Client: Which surface of the target does this antibody Fv cover?

Consultant: A helical face rich in lysine and arginine, with an adjoining loop and nearby hydrophobic residues, on a type II toxin-antitoxin system YafQ family toxin from Parasutterella.

Client: Here is the target: MKVKISPSFKKDLKKARKSGRSIGHLEEVINQIQNGCLDPKWKDHPLVGHWVPHRELHLASDFLLVYRIEAGAIVLSRLGSHSELFNKVKR

And the starting antibody: VH: QVQLVQSGAEVKKPGASVKVSCKGSGYTFTDDYIHWVRQAPGQRLEWIGEIDPDDGVAYYNQKFKGRVTLTVDISASTAYMELSSLRSEDTAVYYCARGNFGDNLVLTLDVWGQGTLVTVSS VL: DVVMTQSPLSLPVTPGEPASISCRSSQSLVNRFGFTSLNWYLQKPGQSPQLLIYGASNRFSGVPDRFSGSGSGTDFTLKISRVEAEDVGVYYCMQNRQRTATFGQGTKVEIK

Predicted complex (target, then binder):
């Protein structure tokens, strides 16, 4: 299964690289998705609304991967905190 | 097709500055880094620094001790490298390259400019 | 800085022969993302460098399958299963595990 990276994911990666956030689990998670053996600890689940058919999982506390499966490829769409990705009311 | 096109060769005297341009085309300029690498005659490739065109933030090889400045002009899809206080040992071909994340998320220099010869002679 | 050491530095070959180039790093190249930040470039005579192998073992798009990379940690190998005349040039390994990237000395492959 191929991996594709969206333009917004590249932007999120650059931001994570600058902030020094650890994303050492990305290789592990991508490999698990490719093999159909995603560990439940990542809390993978479908998103709704405009996000369909995207899924979300947790790489760490408040550090999320948003992805979708498209034509036999894994498309990495977004990476970041809940507020960074969903831009809800900021309190 | 993705291309990086650099400005032409330059001849400079010691103590002067040089500014090399690198124009990108065929991709969204702000998506990827621009890296700068030089190669002195008969020497290995030497990394100078990188800049993110999206926010203009650069990171430099400490060897250049603040002599190098990287900038971008997003509206022109062009990156610039300025090297000041030139010495004869700065004679080299200067390359720009696109820093892009591959499908395994490793940052690579996947597209290179044609190189710009900078000659520093007294 | 991470020191990158290549061997051999000169590699004369007969067309059709295999070639093997070694690269060693002074520290592990597994990055904070869990990937191996080791890439191979070819600089043909009079040309800019071109990417061949990324992440130690992945062929870049358009690179012939006679090129393969292997290794992990600090020891890496580039192999050419059958050298062709167009493969002449200088091969560099490069790390960017540290933000300041560094290159090996280069291995000049030439037809003998």
């Amino acid at each position: 299964m191929k991996v594709k990276i969206s333009p917004s994911f590249k932007k999120d990666l650059k931001k994570a690289r600058k902030s020094g956030r650890s994303i050492g689990h990305l290789e592990e998670v991508i490999n698990q998705i490719q093999n159909g053996c995603l560990d439940p600890k990542w809390k993978d689940h479908p998103l709704v609304g405009h996000w369909v058919p995207h899924r979300e999982l947790h790489l760490a506390s408040d550090f999320l991967l948003v992805y979708r499966i498209e034509a036999g490829a894994i498309v990495l769409s977004r990476l970041g905190s809940h507020s960074e990705l969903f831009n809800k009311v900021k309190r | 097709q993705v291309q990086l096109v650099q400005s032409g060769a330059e001849v400079k005297k010691p103590g002067a500055s040089v500014k090399v341009s690198c124009k990108g085309s065929g991709y969204t300029f702000t998506d990827d880094y621009i890296h700068w690498v030089r190669q002195a005659p008969g020497q290995r490739l030497e990394w100078i620094g990188e800049i993110d065109p999206d926010d203009g933030v650069a990171y430099y090889n400490q060897k250049f001790k603040g002599r190098v400045t990287l900038t971008v002009d997003i509206s022109a899809s062009t990156a610039y490298m300025e090297l000041s206080s030139l010495r004869s040992e700065d004679t080299a071909v200067y390359y720009c390259a696109r820093g892009n994340f591959g499908d395994n998320l490793v940052l690579t220099l996947d597209v290179w400019g044609q190189g710009t010869l900078v000659t520093v002679s007294s | 800085d991470v020191v990158m050491t290549q061997s051999p530095l000169s590699l004369p070959v007969t067309p059709g022969e295999p070639a093997s180039i070694s690269c060693r790093s002074s520290q592990s190249l597994v990055n904070r993302f869990g990937f191996t930040s080791l890439n191979w470039y070819l600089q043909k005579p009079g040309q800019s460098p071109q990417l061949l192998i990324y992440g130690a073992s992945n062929r870049f798009s358009g690179v012939p399958d006679r090129f393969s990379g292997s290794g992990s940690g600090t020891d890496f190998t580039l192999k050419i299963s059958r050298v062709e005349a167009e493969d002449v040039g200088v091969y560099y390994c490069m790390q960017n595990r540290q933000r300041t990237a560094t290159f090996g000395q280069g291995t000049k492959v030439e037809i003998k």

Consultant: Numbering runs sequentially along each chain, with antibody residues marked heavy or light. All structures and effects on binding are computed, not measured.

Client: What happens with light Phe33 to Tyr and light Phe35 to Asn, in CDR-L1?

Consultant: Predicted affinity stays about level, so the start remains the running best. The phenylalanines rest against target Ile23 and Glu27, respectively, while neither replacement holds a steady contact. That packing appears dispensable here.

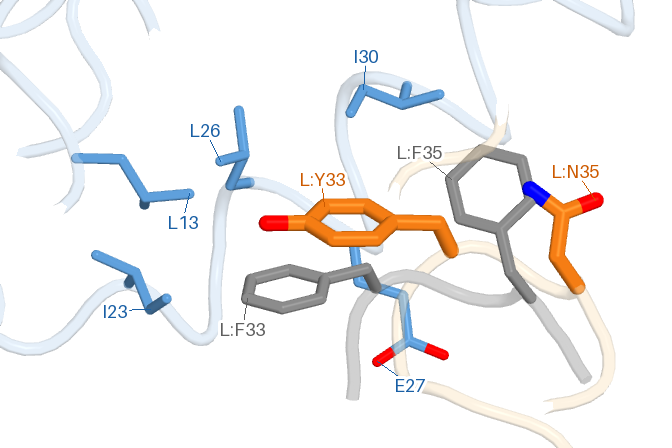
Light Phe33 to Tyr and Phe35 to Asn near target Ile23 and Glu27, with old side chains gray, new ones orange and target residues blue. Each close-up shows one of several predicted models, with close polar atoms joined by dashes; the text goes by what most predictions agree on, which may be fewer bonds.

Client: And heavy Phe101 to Lys, in CDR-H3?

Consultant: Computed binding goes down sharply. The ring lies against target Leu13, and with lysine the antibody cannot be placed reliably. A positive charge probably suits neither that hydrophobic spot nor its basic surroundings.

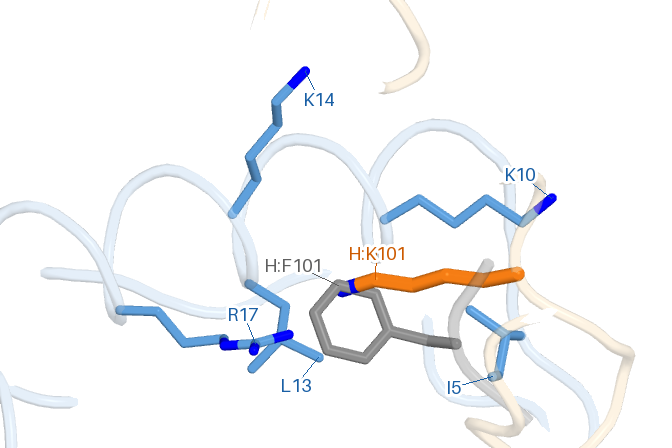
Heavy Phe101 to Lys near target Lys10, Leu13 and Lys14.

Client: What about heavy Asp103 to Gly, in the same loop?

Consultant: The predicted effect is neutral, and aspartate stays. It only grazes target Val3, while glycine grazes Val3 and Ile5, so there seems little to lose.

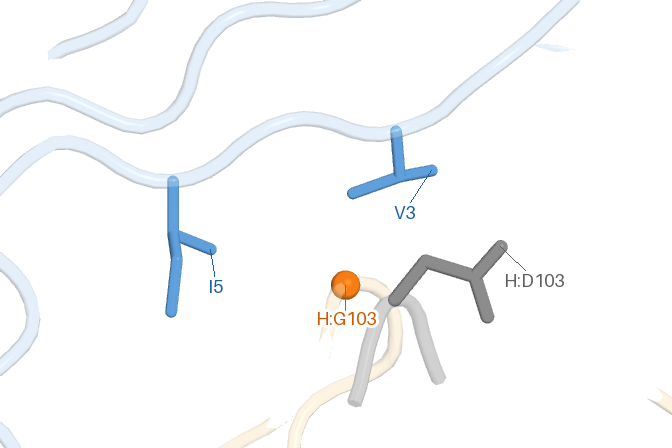
Heavy Asp103 to Gly beside target Val3 and Ile5.

Client: How does heavy Asp32 to Ala, in CDR-H1, fare with heavy Phe101 to Leu?

Consultant: This variant is far inferior by the score and has no dependable pose. It removes both a salt bridge to target Lys10 and the ring against target Leu13. Either loss could be responsible.

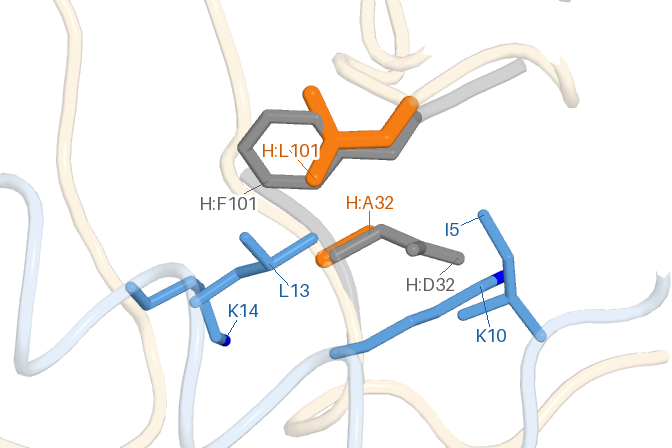
Heavy Asp32 to Ala and Phe101 to Leu, overlaid on the earlier pose near target Lys10 and Leu13.

Client: And heavy Asp31 to Asn, also in CDR-H1?

Consultant: Computed binding hardly moves, and the mutation is not kept. Both residues hydrogen-bond to target Lys14 through their backbone, which probably makes the side-chain charge unimportant.

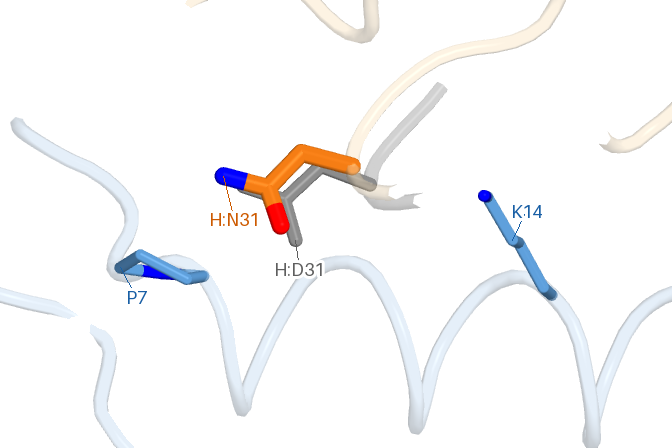
Heavy Asp31 to Asn near target Pro7 and Lys14.

Client: What does heavy Val57 to Glu do in CDR-H2?

Consultant: Predicted affinity increases, making this the running best. Valine has no lasting contact, whereas glutamate lies against target Lys18, plausibly helped by its length and opposite charge. Elsewhere, light Phe33 gains packing with target Leu26.

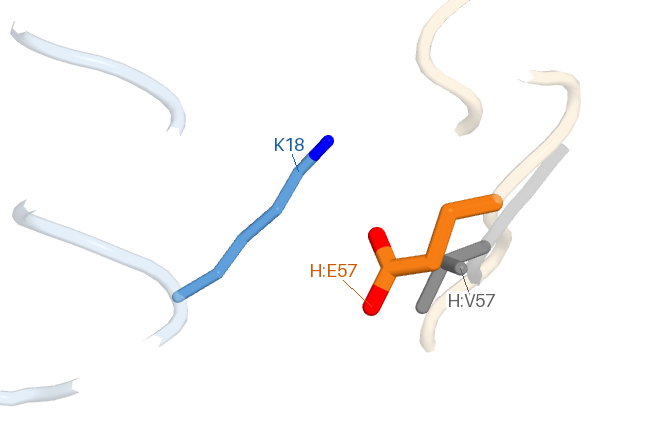
Heavy Val57 to Glu beside target Lys18.

Client: And heavy Glu57 to Asp?

Consultant: The modelled interaction is about as strong, so glutamate stays. The shorter acid still reaches target Lys18, suggesting that exact length matters little.

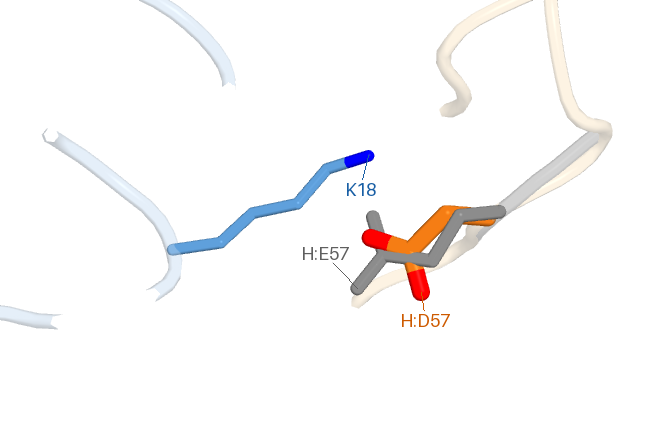
Heavy Glu57 to Asp beside target Lys18.

Client: What about nearby heavy Asp55 to Ala?

Consultant: Predicted affinity is essentially unchanged, and the running best stands. A salt bridge to target Lys18 disappears, but heavy Asp52 and Glu57 also meet that lysine and may make a third acid redundant.

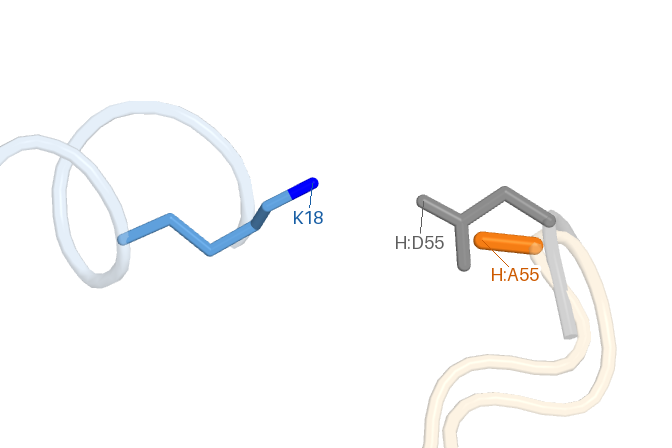
Heavy Asp55 to Ala beside target Lys18.

Client: How about heavy Asp52 to Ile, in CDR-H2, with light Arg99 to Glu, in CDR-L3?

Consultant: The predicted effect is strongly negative, with no trustworthy pose. Heavy Asp52 forms salt bridges to target Lys14 and Lys18, which isoleucine cannot do. Light Arg99 sits against the like-charged target Arg17, so reversing its charge looks reasonable. The lost bridges may outweigh any benefit, but the pair leaves that unresolved.

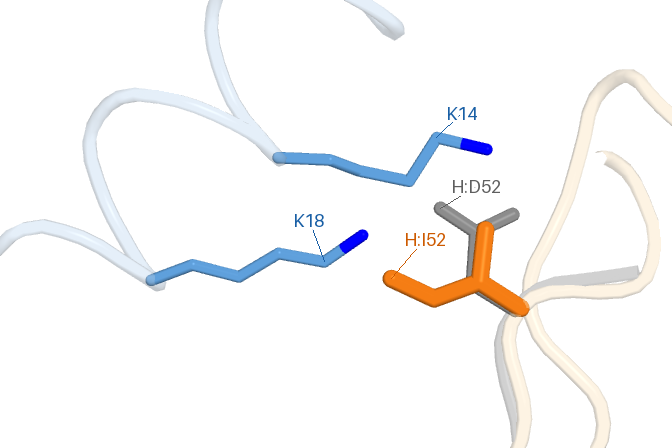
Heavy Asp52 to Ile, overlaid on the earlier pose near target Lys14 and Lys18.

Client: And heavy Leu105 to Gly, in CDR-H3, with light Phe35 to Val?

Consultant: The modelled interaction gets stronger, and both mutations enter the running best. Leucine nestles against target Ile5, Phe9, Leu13 and Leu26, while glycine merely brushes Leu13, Ile23 and Leu26. Light position 35 trades target Glu27 for Ile23, a natural hydrophobic partner for valine.

Elsewhere, heavy Tyr33 and Asp52 gain packing with target Lys18, and heavy Phe101 with target Lys14. Light Arg32 loses contact with target Gly20 and backbone hydrogen bonds to target Ile23 and Gly24. Smaller side chains may let the antibody settle against the helix, though neither mutation can be credited alone.

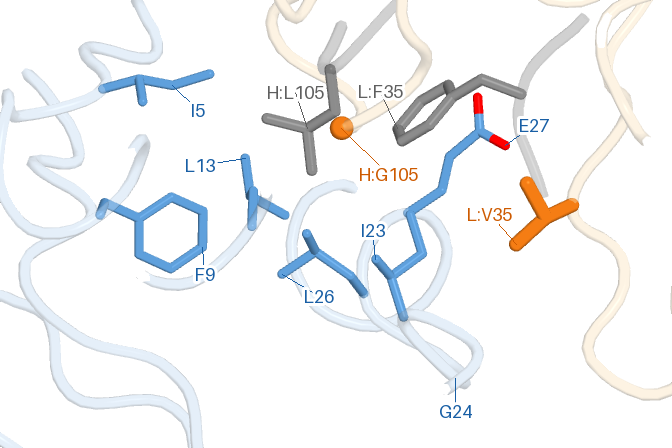
Heavy Leu105 to Gly and light Phe35 to Val among target Leu13, Ile23, Leu26 and Glu27.

Client: What comes of heavy Asn100 to Phe and heavy Leu107 to Val, both in CDR-H3?

Consultant: Predicted affinity decreases steeply, and the pose becomes uncertain. Phenylalanine cannot reproduce asparagine's hydrogen bond to target Lys10, and valine may be too short to lean on target Arg17 as leucine does. Their separate costs are unknown.

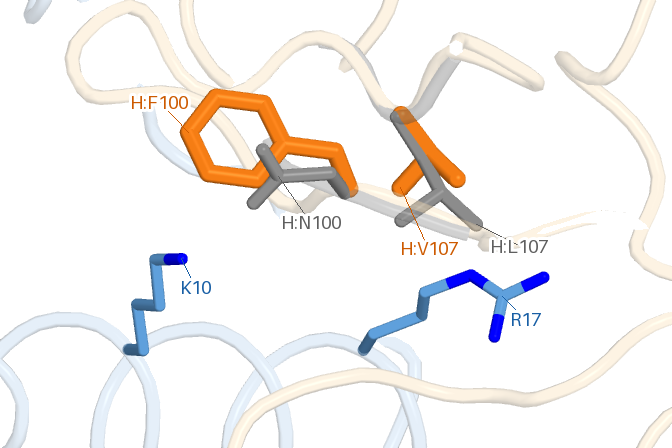
Heavy Asn100 to Phe and Leu107 to Val, overlaid on the earlier pose near target Lys10 and Arg17.

Client: And heavy Val106 to Leu, in CDR-H3, with light Ser37 to Tyr, in CDR-L1?

Consultant: Computed binding goes up, and this variant becomes the running best. Neither original residue has a steady contact, while leucine just reaches target Ile23 and tyrosine target Ser22. Such faint contacts do not clearly explain the gain.

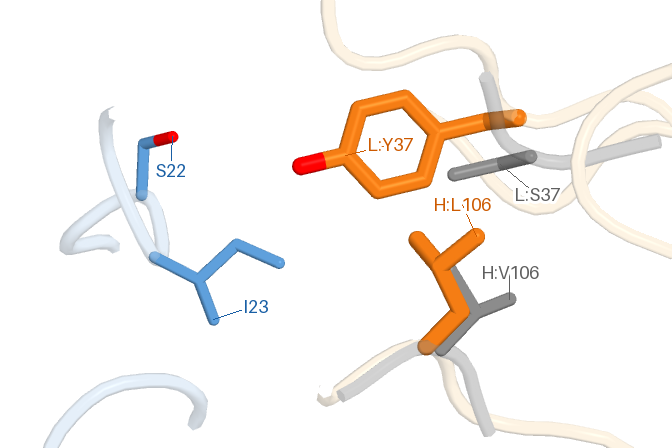
Heavy Val106 to Leu and light Ser37 to Tyr near target Ser22 and Ile23.

Client: What about heavy Ala58 to Thr, in CDR-H2?

Consultant: It roughly ties by the score, so alanine stays. Neither residue consistently touches the target, which fits that result.

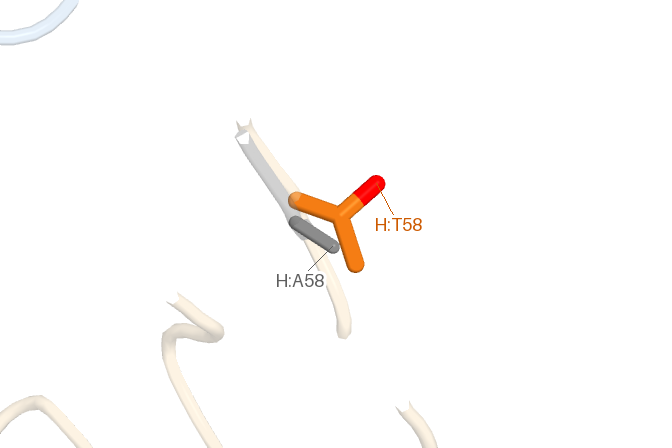
Heavy Ala58 to Thr, with no target residue close enough to draw.

Client: And heavy Asp32 to Ser with heavy Glu50 to Gln, the latter in CDR-H2?

Consultant: The modelled interaction gets much weaker, and no reliable arrangement emerges. These acids form salt bridges to target Lys10 and Arg17, respectively. Neutral polar groups apparently cannot replace both, although one loss might dominate.

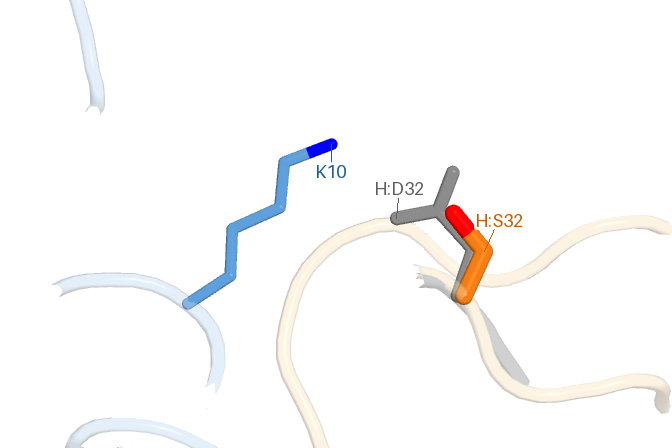
Heavy Asp32 to Ser, overlaid on the earlier pose beside target Lys10.

Client: How does heavy Asp54 to Phe, in CDR-H2, fare with heavy Gly105 to Leu?

Consultant: It is far inferior to the running best by the score. Phenylalanine swaps a salt bridge to target Lys11 for simple packing, and leucine meets target Ile5, Leu26 and Leu76 where glycine makes only glancing contacts. Meanwhile, heavy Tyr33 loses its packing with target Lys18, and heavy Asn104 its hydrogen bond and packing with target Glu27. Lost charge, added bulk or both could be responsible.

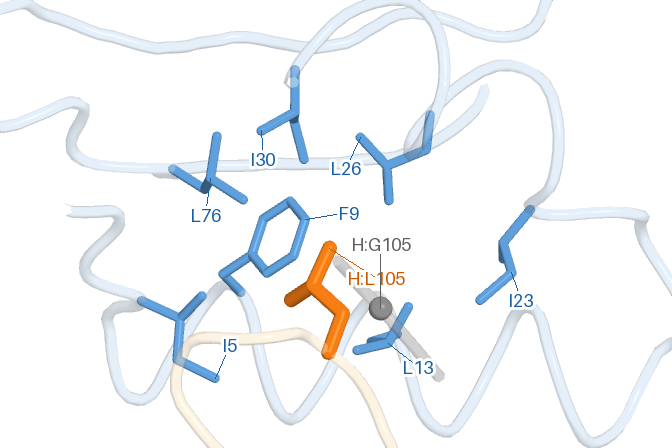
Heavy Gly105 to Leu among target Ile5, Leu26 and Leu76.

Client: Which design is best overall?

Consultant: The one combining heavy Val57 to Glu, Leu105 to Gly and Val106 to Leu with light Phe35 to Val and Ser37 to Tyr. It is far superior to the start by the score, with a confidently predicted interface.

Its sequence is: VH: QVQLVQSGAEVKKPGASVKVSCKGSGYTFTDDYIHWVRQAPGQRLEWIGEIDPDDGEAYYNQKFKGRVTLTVDISASTAYMELSSLRSEDTAVYYCARGNFGDNGLLTLDVWGQGTLVTVSS VL: DVVMTQSPLSLPVTPGEPASISCRSSQSLVNRFGVTYLNWYLQKPGQSPQLLIYGASNRFSGVPDRFSGSGSGTDFTLKISRVEAEDVGVYYCMQNRQRTATFGQGTKVEIK

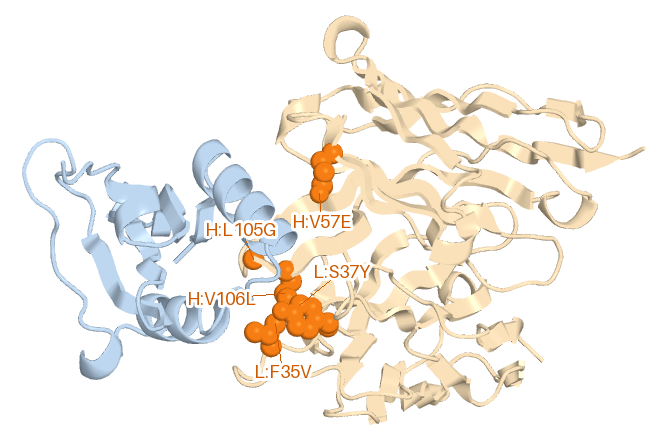
The final complex, with the target pale blue, the antibody pale orange and side chains that differ from the start as orange spheres.

Client: So what does this target want from a binder?

Consultant: The predictions favor acids facing the basic helix: heavy Asp32 at target Lys10, heavy Glu50 at Arg17, heavy Asp52 at Lys14 and Lys18, and heavy Asp54 at Lys11. They also favor heavy Asn100 hydrogen-bonding to target Lys10 and heavy Leu107 against target Arg17. All of that rests on contacts and paired mutations. Single mutations support an acid at heavy 57 and phenylalanine over lysine at heavy 101, while heavy 31, 55, 58 and 103 tolerate the replacements tried.

Near target Ile23, the predictions favor small residues at heavy 105 and light 35 together, and the larger pair of heavy Leu106 and light Tyr37. They argue against putting positive charge beside target Leu13, stripping the central salt bridges, or assuming that more hydrophobic packing always helps.